Researcher: The target is a transcriptional regulator: MLTKKGKYGLKAAVHLARLGPGESNQVAEIAEANQIPKKFLDVILGELRNAGFLSSKKGKTGGYKLAKLPEDIIVGDLIRALDGPLAPIPCASRNAFVPCDDCDVEHCEVRRLMVKVRDAMGTVLDTYTLAQMRDLRQDRLSAFVDYI

The starting design is a 94-residue minibinder: SSEHQKEFLKFAEKAIKLYKKIKKLLKENKPEHEKEIHKLFKEMFAAYLEMDKLIREHPEEFGKPFRKLYEDILDMLEELMEKIMAFMAAHANQ

Here is the predicted structure of the unmutated complex.
Amino acid sequence: MLTKKGKYGLKAAVHLARLGPGESNQVAEIAEANQIPKKFLDVILGELRNAGFLSSKKGKTGGYKLAKLPEDIIVGDLIRALDGPLAPIPCASRNAFVPCDDCDVEHCEVRRLMVKVRDAMGTVLDTYTLAQMRDLRQDRLSAFVDYI
Amino acid sequence: SSEHQKEFLKFAEKAIKLYKKIKKLLKENKPEHEKEIHKLFKEMFAAYLEMDKLIREHPEEFGKPFRKLYEDILDMLEELMEKIMAFMAAHANQ
């Protein structure tokens, strides 16, 4: 379940992955480039730094940069750092299970199906790196070239 | 070094020239141009991939102005892909 917070966090991470090695961007620059409210982005980037995905530098030329190579950052881990568990409903969560107030967990067909959805989401999100996400636009173009 | 930057700019110039040619053919909107459009698009993407290779192999030589140009060419490719798909859909006969 991807919130607006998680969406903006992924956009910011992809932006930083496109910078040259060791380059940082100030929050205002990232916010302007991605049309993200600066106050919200301040919170998001701080949380990603605290989770170990970004580092920050103080001063005039300061800002945020990736603390790891884009190849070493799993997209699912970024989402969890911002939005918590990757489950379509709370009663399908592996790590943060919350039962519905109107279902029998052991016999709920909705839950049983949503566990399969959770697993399918994890198959994609827990194998995709930030580098691969950055390159999705090029990959789509490559597929189109192969088609025509 | 300036040699990699010069090579990058040569591929960027080629990509821009191809972009303009493809846009002209798409504007004419003639189904007989489809093969030529596909050929030119593949050439443009190949030029872009050479730019991509240079950035990946020599990342320290390509600062913000080069990376902006690289992203602009990617934007142009995506614009053309969407227009070519629309062109193909408009001329699909049963």

How does it sit?

Modeller: Its second and third helices lie against the target's C-terminal helix. Binder residues including F41, F45, L77, M81 and M85 cover a hydrophobic strip formed by the target's L141, F144, V145 and I148. Alongside, acidic binder residues pair with target arginines R18, R137 and R140. All structures and binding effects here are computed, and would take experiments to confirm.

Researcher: What comes of the binder swaps F45V, R67T and M85V? F45 touches target Q138, L141, S142 and V145, R67 grazes R18 through G20, and M85 rests on F144.

Modeller: Predicted binding is essentially unchanged, so the start remains the baseline. V45 reaches only V145, T67 has no lasting contact, and V85 keeps F144. Smaller side chains seem tolerable here.

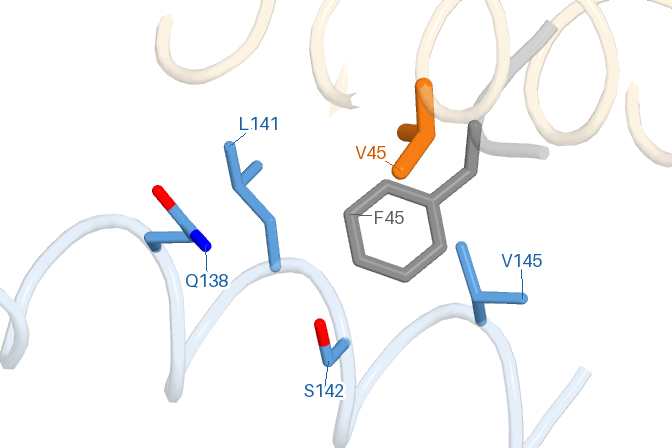
F45V beside target Q138, L141, S142 and V145, with the old side chain gray, the new one orange and target residues blue. Only one of the repeated predictions is pictured each time, with dashes for its possible hydrogen bonds; the description keeps to bonds found in a majority of the models.

Researcher: And F41G, F45Y and D52K, in helix 2? F41 lies against target F144 and V145, F45 spans Q138 to V145, and D52 brushes Q138.

Modeller: The prediction stays about level, and the baseline stands. G41 loses the ring's contacts, Y45 holds L141, S142 and V145, and K52 still only brushes Q138. New contacts elsewhere, including a hydrogen bond from binder Y48 to Q138, may compensate.

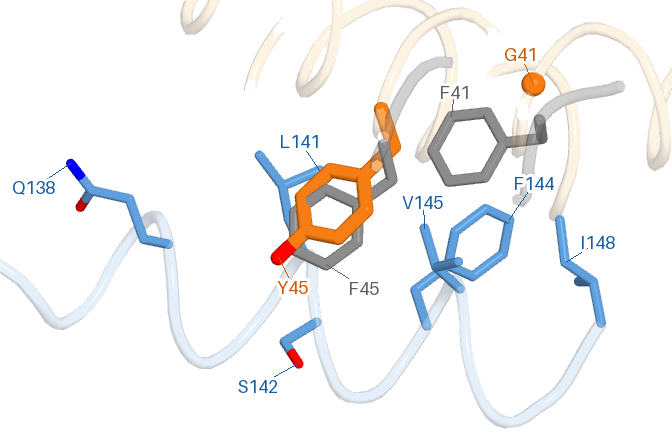
F45Y and F41G with target L141, S142, F144 and V145.

Researcher: What about F41K, Y48H and E71A? F41 covers target F144 and V145, Y48 meets Q138, and E71 forms salt bridges with R18 and R137.

Modeller: A large predicted loss. The binder cannot be placed reliably, so contacts offer no explanation. Putting a charge against the hydrophobic strip and removing the arginines' acidic partner are both plausible causes.

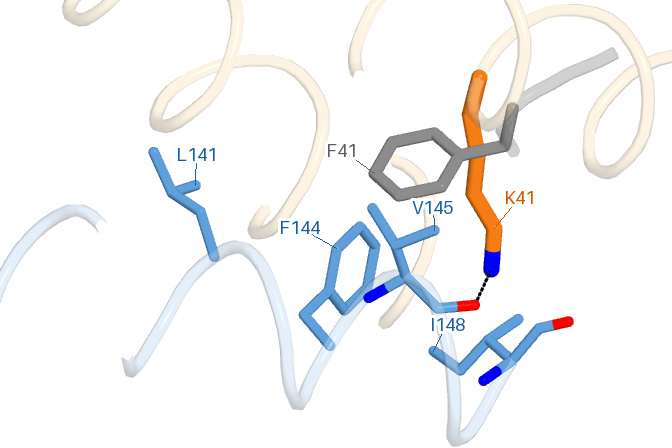
F41K with target L141, F144, V145 and I148.

Researcher: How do H38R and E78L fare? H38 touches target I148, while E78 lies against R137 and L141 and pairs with that arginine's charge.

Modeller: They bring a predicted gain, and this design becomes the baseline. R38 still touches I148 and adds a hydrogen bond to its backbone. L78 gives up the salt bridge but stays against R137 and L141, where leucine may suit the arginine's aliphatic stem and its hydrophobic neighbour. Neither swap can be credited alone.

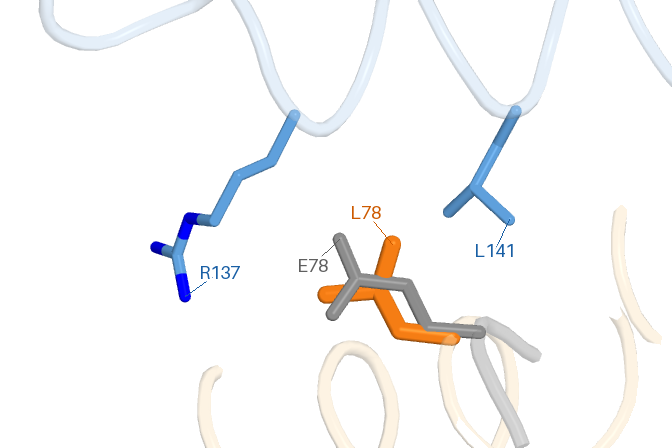
E78L beside target R137 and L141.

Researcher: On that baseline, what do R67Y, L74I and M81E do in helix 3? R67 now hydrogen-bonds to the backbone of target R18 and touches L19 and G20. L74 meets R137, and M81 meets R140, L141 and F144.

Modeller: The result is a predicted gain, and all three join the baseline. Y67 lies along target L19, G20 and P21, and I74 reaches L141 as well as R137. E81 keeps methionine's neighbours and adds a salt bridge to R140. Better packing and charge pairing probably both help, though their shares are unclear.

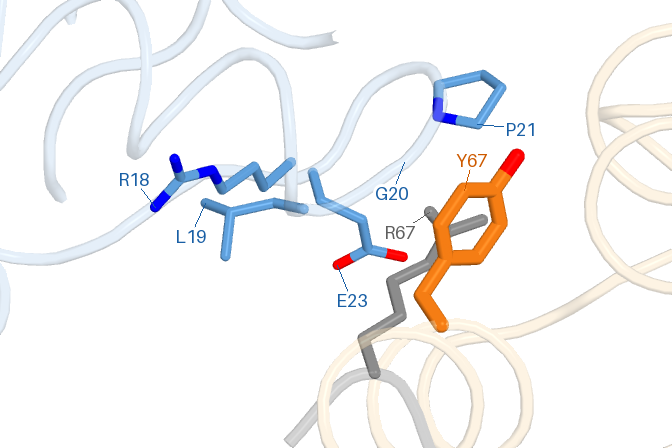
R67Y with target R18, L19, G20, P21 and E23.

Researcher: What of K53R and D72E? Neither old residue has a lasting contact with the target.

Modeller: No appreciable predicted change, so neither is kept. The new residues also stay clear of the target and preserve the charges, which probably explains it.

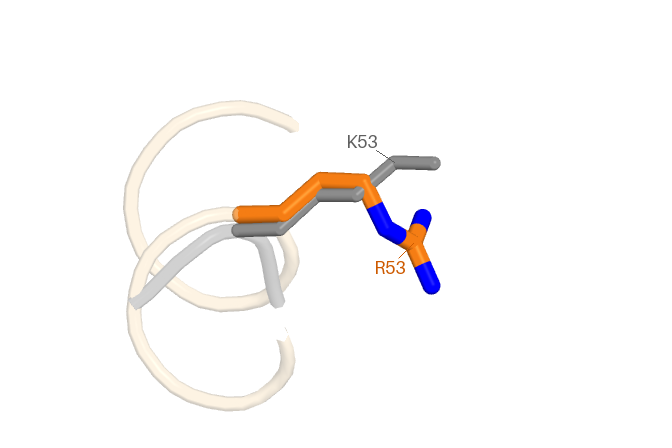
K53R, with no target residue near enough to draw.

Researcher: And I22L in helix 1 with F66Y in helix 3? Both positions lie off the interface.

Modeller: This design is predicted to roughly match the baseline, which stays. Neither L22 nor Y66 engages the target, and the binder appears to accommodate both conservative swaps.

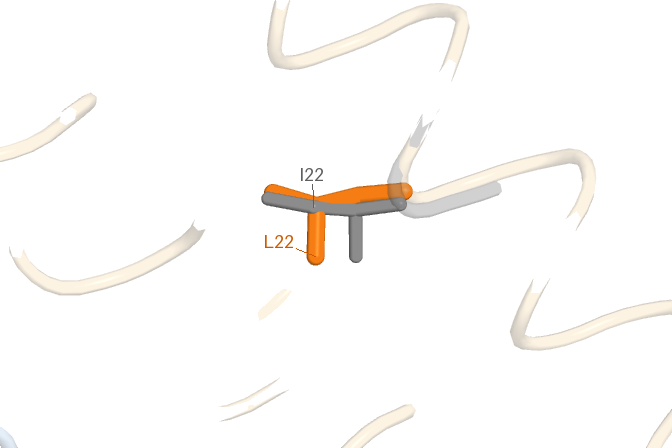
I22L, with no target residue within drawing range.

Researcher: Take K42Q, E81D and E82H. K42 rests on target V145 and I148, E81 pairs with R140 while touching L141 and F144, and E82 grazes R140.

Modeller: That gives a predicted loss. Q42 only skims its neighbours, H82 loses contact, and binder R38 loses its hydrogen bond. D81 retains the salt bridge and F144 but no longer packs against R140 or L141. Aspartate may be too short to do both jobs, though the other swaps could contribute.

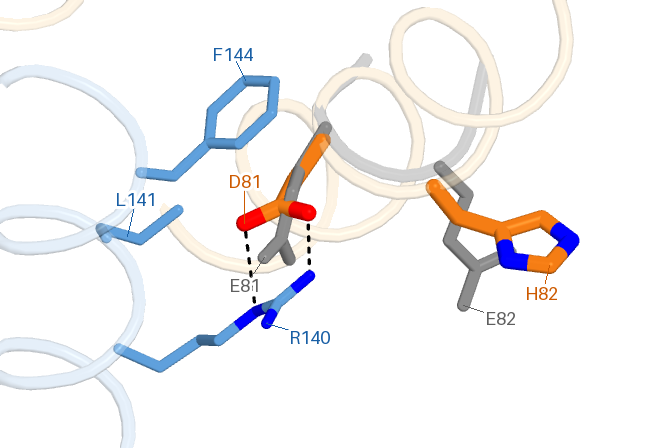
E81D and E82H beside target R140, L141 and F144.

Researcher: What happens with K53R and I73V? Neither K53 nor I73 holds on to the target.

Modeller: Predicted binding hardly moves, and the baseline is retained. R53 and V73 remain out of contact, so the target probably sees much the same surface.

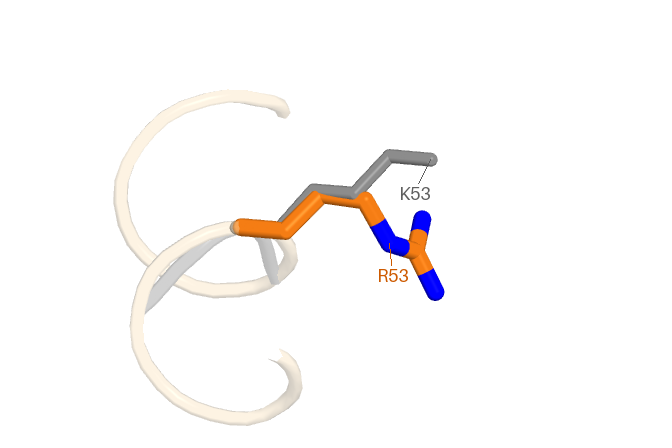
K53R, without any target residue close enough to show.

Researcher: How about L49H, P59R and I74Y? L49 touches target Q138, P59 in the binder's loop meets P21, and I74 sits against R137 and L141.

Modeller: The predicted loss is large. H49 leaves Q138, and R59 keeps P21 but brings positive charge near target R134, which may repel it. Y74 has the same partners as isoleucine, so any cost of its bulk is not evident from the contacts.

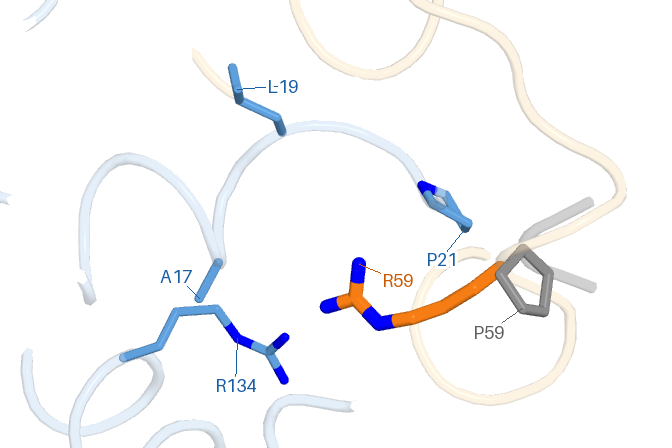
P59R with target A17, L19, P21 and R134.

Researcher: What follows from R38E, F41L and E71L? R38 touches and hydrogen-bonds to target I148, F41 covers F144, V145 and I148, and E71 leans on R18 while pairing with R137.

Modeller: Together they produce a large predicted loss. E38 touches I148 without the hydrogen bond, L41 misses V145, and L71 keeps R18 but cannot form the salt bridge. Binder D75 picks up R137, apparently without making up the difference. Losing E71 is a reasonable suspect, since the design containing E71A also fares badly.

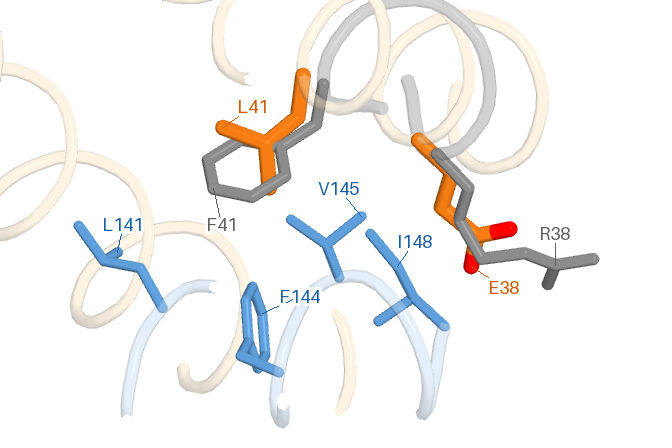
F41L and R38E beside target L141, F144, V145 and I148.

Researcher: And R38K with K42A? R38 bonds to the backbone of target I148, and K42 lies over V145 and I148.

Modeller: The prediction is about even, leaving the baseline in place. K38 touches I148 with no hydrogen bond, and A42 just grazes V145. That suggests neither the bond nor the long side chain at 42 is essential, and it points toward E81D or E82H to explain the earlier loss with K42Q.

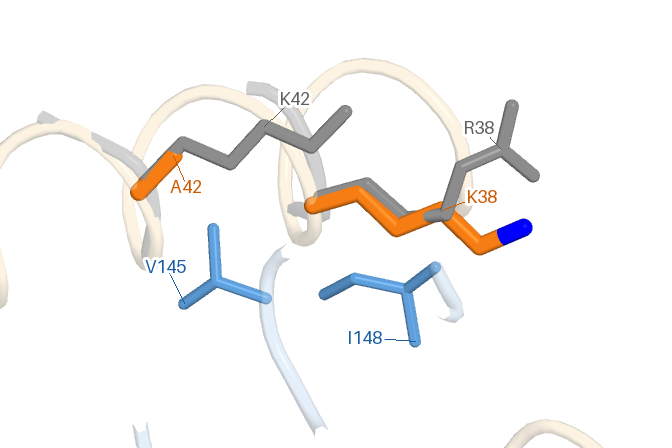
K42A and R38K with target V145 and I148.

Researcher: Consider D52Q, Y67R and E81K. D52 hydrogen-bonds to target Q138, Y67 covers L19 through P21, and E81 pairs with R140 beside L141 and F144.

Modeller: Here there is a large predicted loss. Q52 preserves its hydrogen bond, although binder Y48 loses Q138. R67 touches L19 and bonds to the R18 backbone but gives up G20 and P21. K81 still meets L141 and F144, yet places a positive charge beside R140. That reversal likely hurts, perhaps along with the poorer loop coverage.

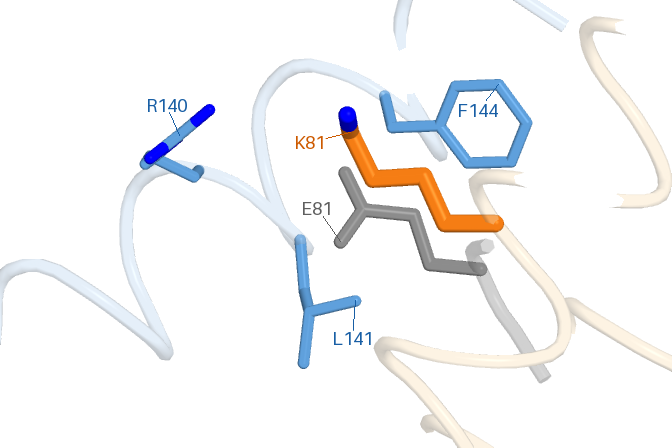
E81K beside target R140, L141 and F144.

Researcher: What do I74D, L78I and E81D give? I74 and L78 both rest on target R137 and L141, and E81 contacts R140, L141 and F144.

Modeller: A large predicted loss, with no dependable placement of the binder from which to read contacts. One possibility is that aspartate at 74 puts a charge where L141 needs hydrophobic cover, compounded by the shorter acid at 81.

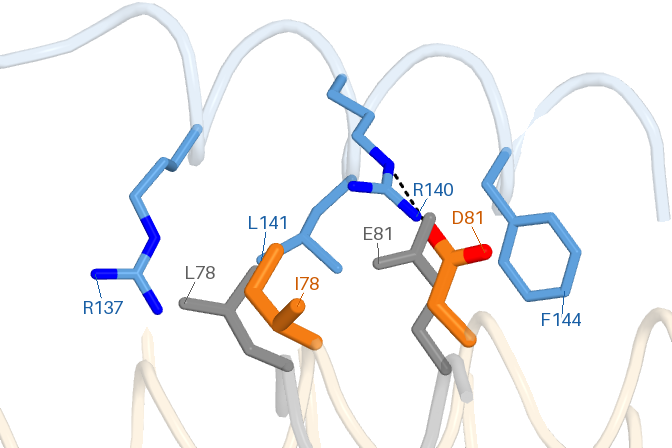
E81D and L78I with target R137, R140, L141 and F144.

Researcher: How does a design with K42Q, L49F and E71L do? K42 touches target V145 and I148, L49 meets Q138, and E71 contacts R18 and pairs with R137.

Modeller: It shows a large predicted loss. Q42 makes only glancing contact, F49 leaves Q138, and L71 keeps R18 without the R137 salt bridge. Binder D75 again pairs with R137. Every design replacing E71 falls sharply, which suggests the glutamate matters, although it never changes alone.

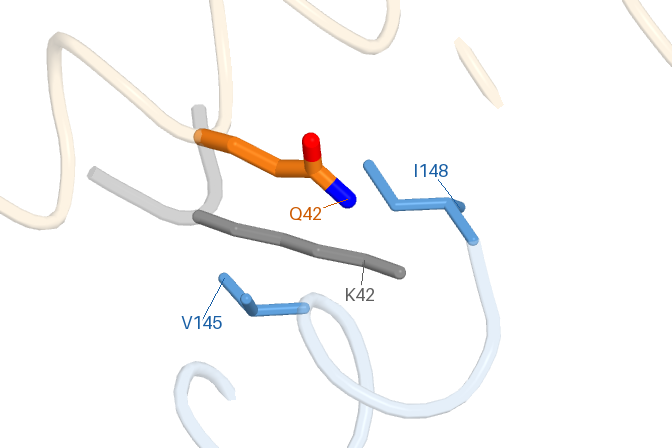
K42Q beside target V145 and I148.

Researcher: What about I74R and L78V? Both old residues lie against target R137 and L141.

Modeller: The pair leads to a large predicted loss. R74 touches R137 but sits close to its positive charge and that of target R18, while V78 scarcely reaches L141. Binder E71 also loses its salt bridge. Repulsion and thinner hydrophobic cover probably act together.

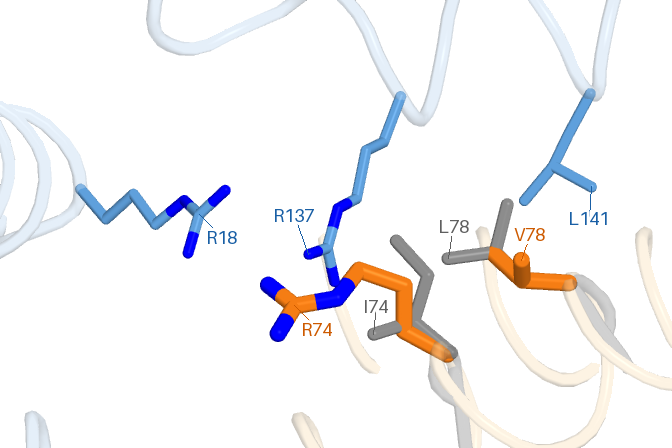
I74R and L78V with target R18, R137 and L141, the old binder overlaid on the new pose.

Researcher: Which design is best overall?

Modeller: The one carrying H38R, R67Y, L74I, E78L and M81E, with a large predicted gain over the start and a confidently modelled interface. Its sequence is: SSEHQKEFLKFAEKAIKLYKKIKKLLKENKPEHEKEIRKLFKEMFAAYLEMDKLIREHPEEFGKPFYKLYEDIIDMLLELEEKIMAFMAAHANQ

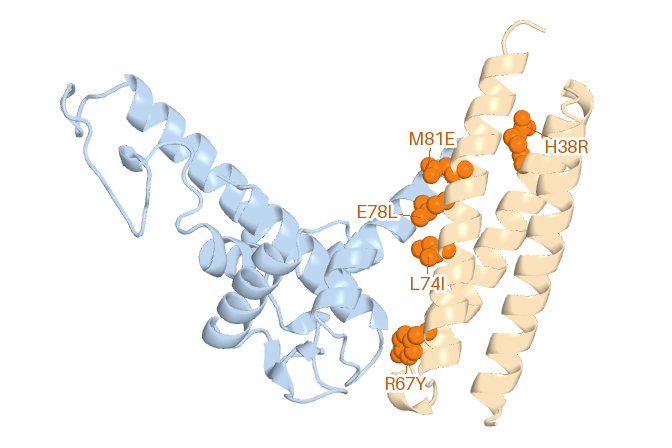
The whole final complex, with the target pale blue, the binder pale orange and side chains that differ from the start as orange spheres.

Researcher: What does this target want from a binder?

Modeller: The predictions favor hydrophobic cover for its C-terminal helix, with acids placed to meet the flanking arginines. Because the swaps come in groups, individual preferences are inferences.

On binder helix 3, that means aliphatic I74 and L78 against target R137 and L141, glutamate at 71 for R137, and glutamate at 81, long enough to pair with R140 while touching L141 and F144. Tyrosine at 67 suits the target's L19 to P21 stretch. Binder F41, F45, L77, I84, M85 and M88 complete the hydrophobic cover, while Y48 and D52 hydrogen-bond to target Q138. Binder positions 38, 41, 42, 45 and 85 allow some variation, and conservative swaps off the interface change little.

The predictions disfavor removing E71, shortening E81, putting a charge at 74 or thinning the cover over target L141. They also argue against positive side chains at binder positions 59, 74 and 81, where the target's own arginines lie close by.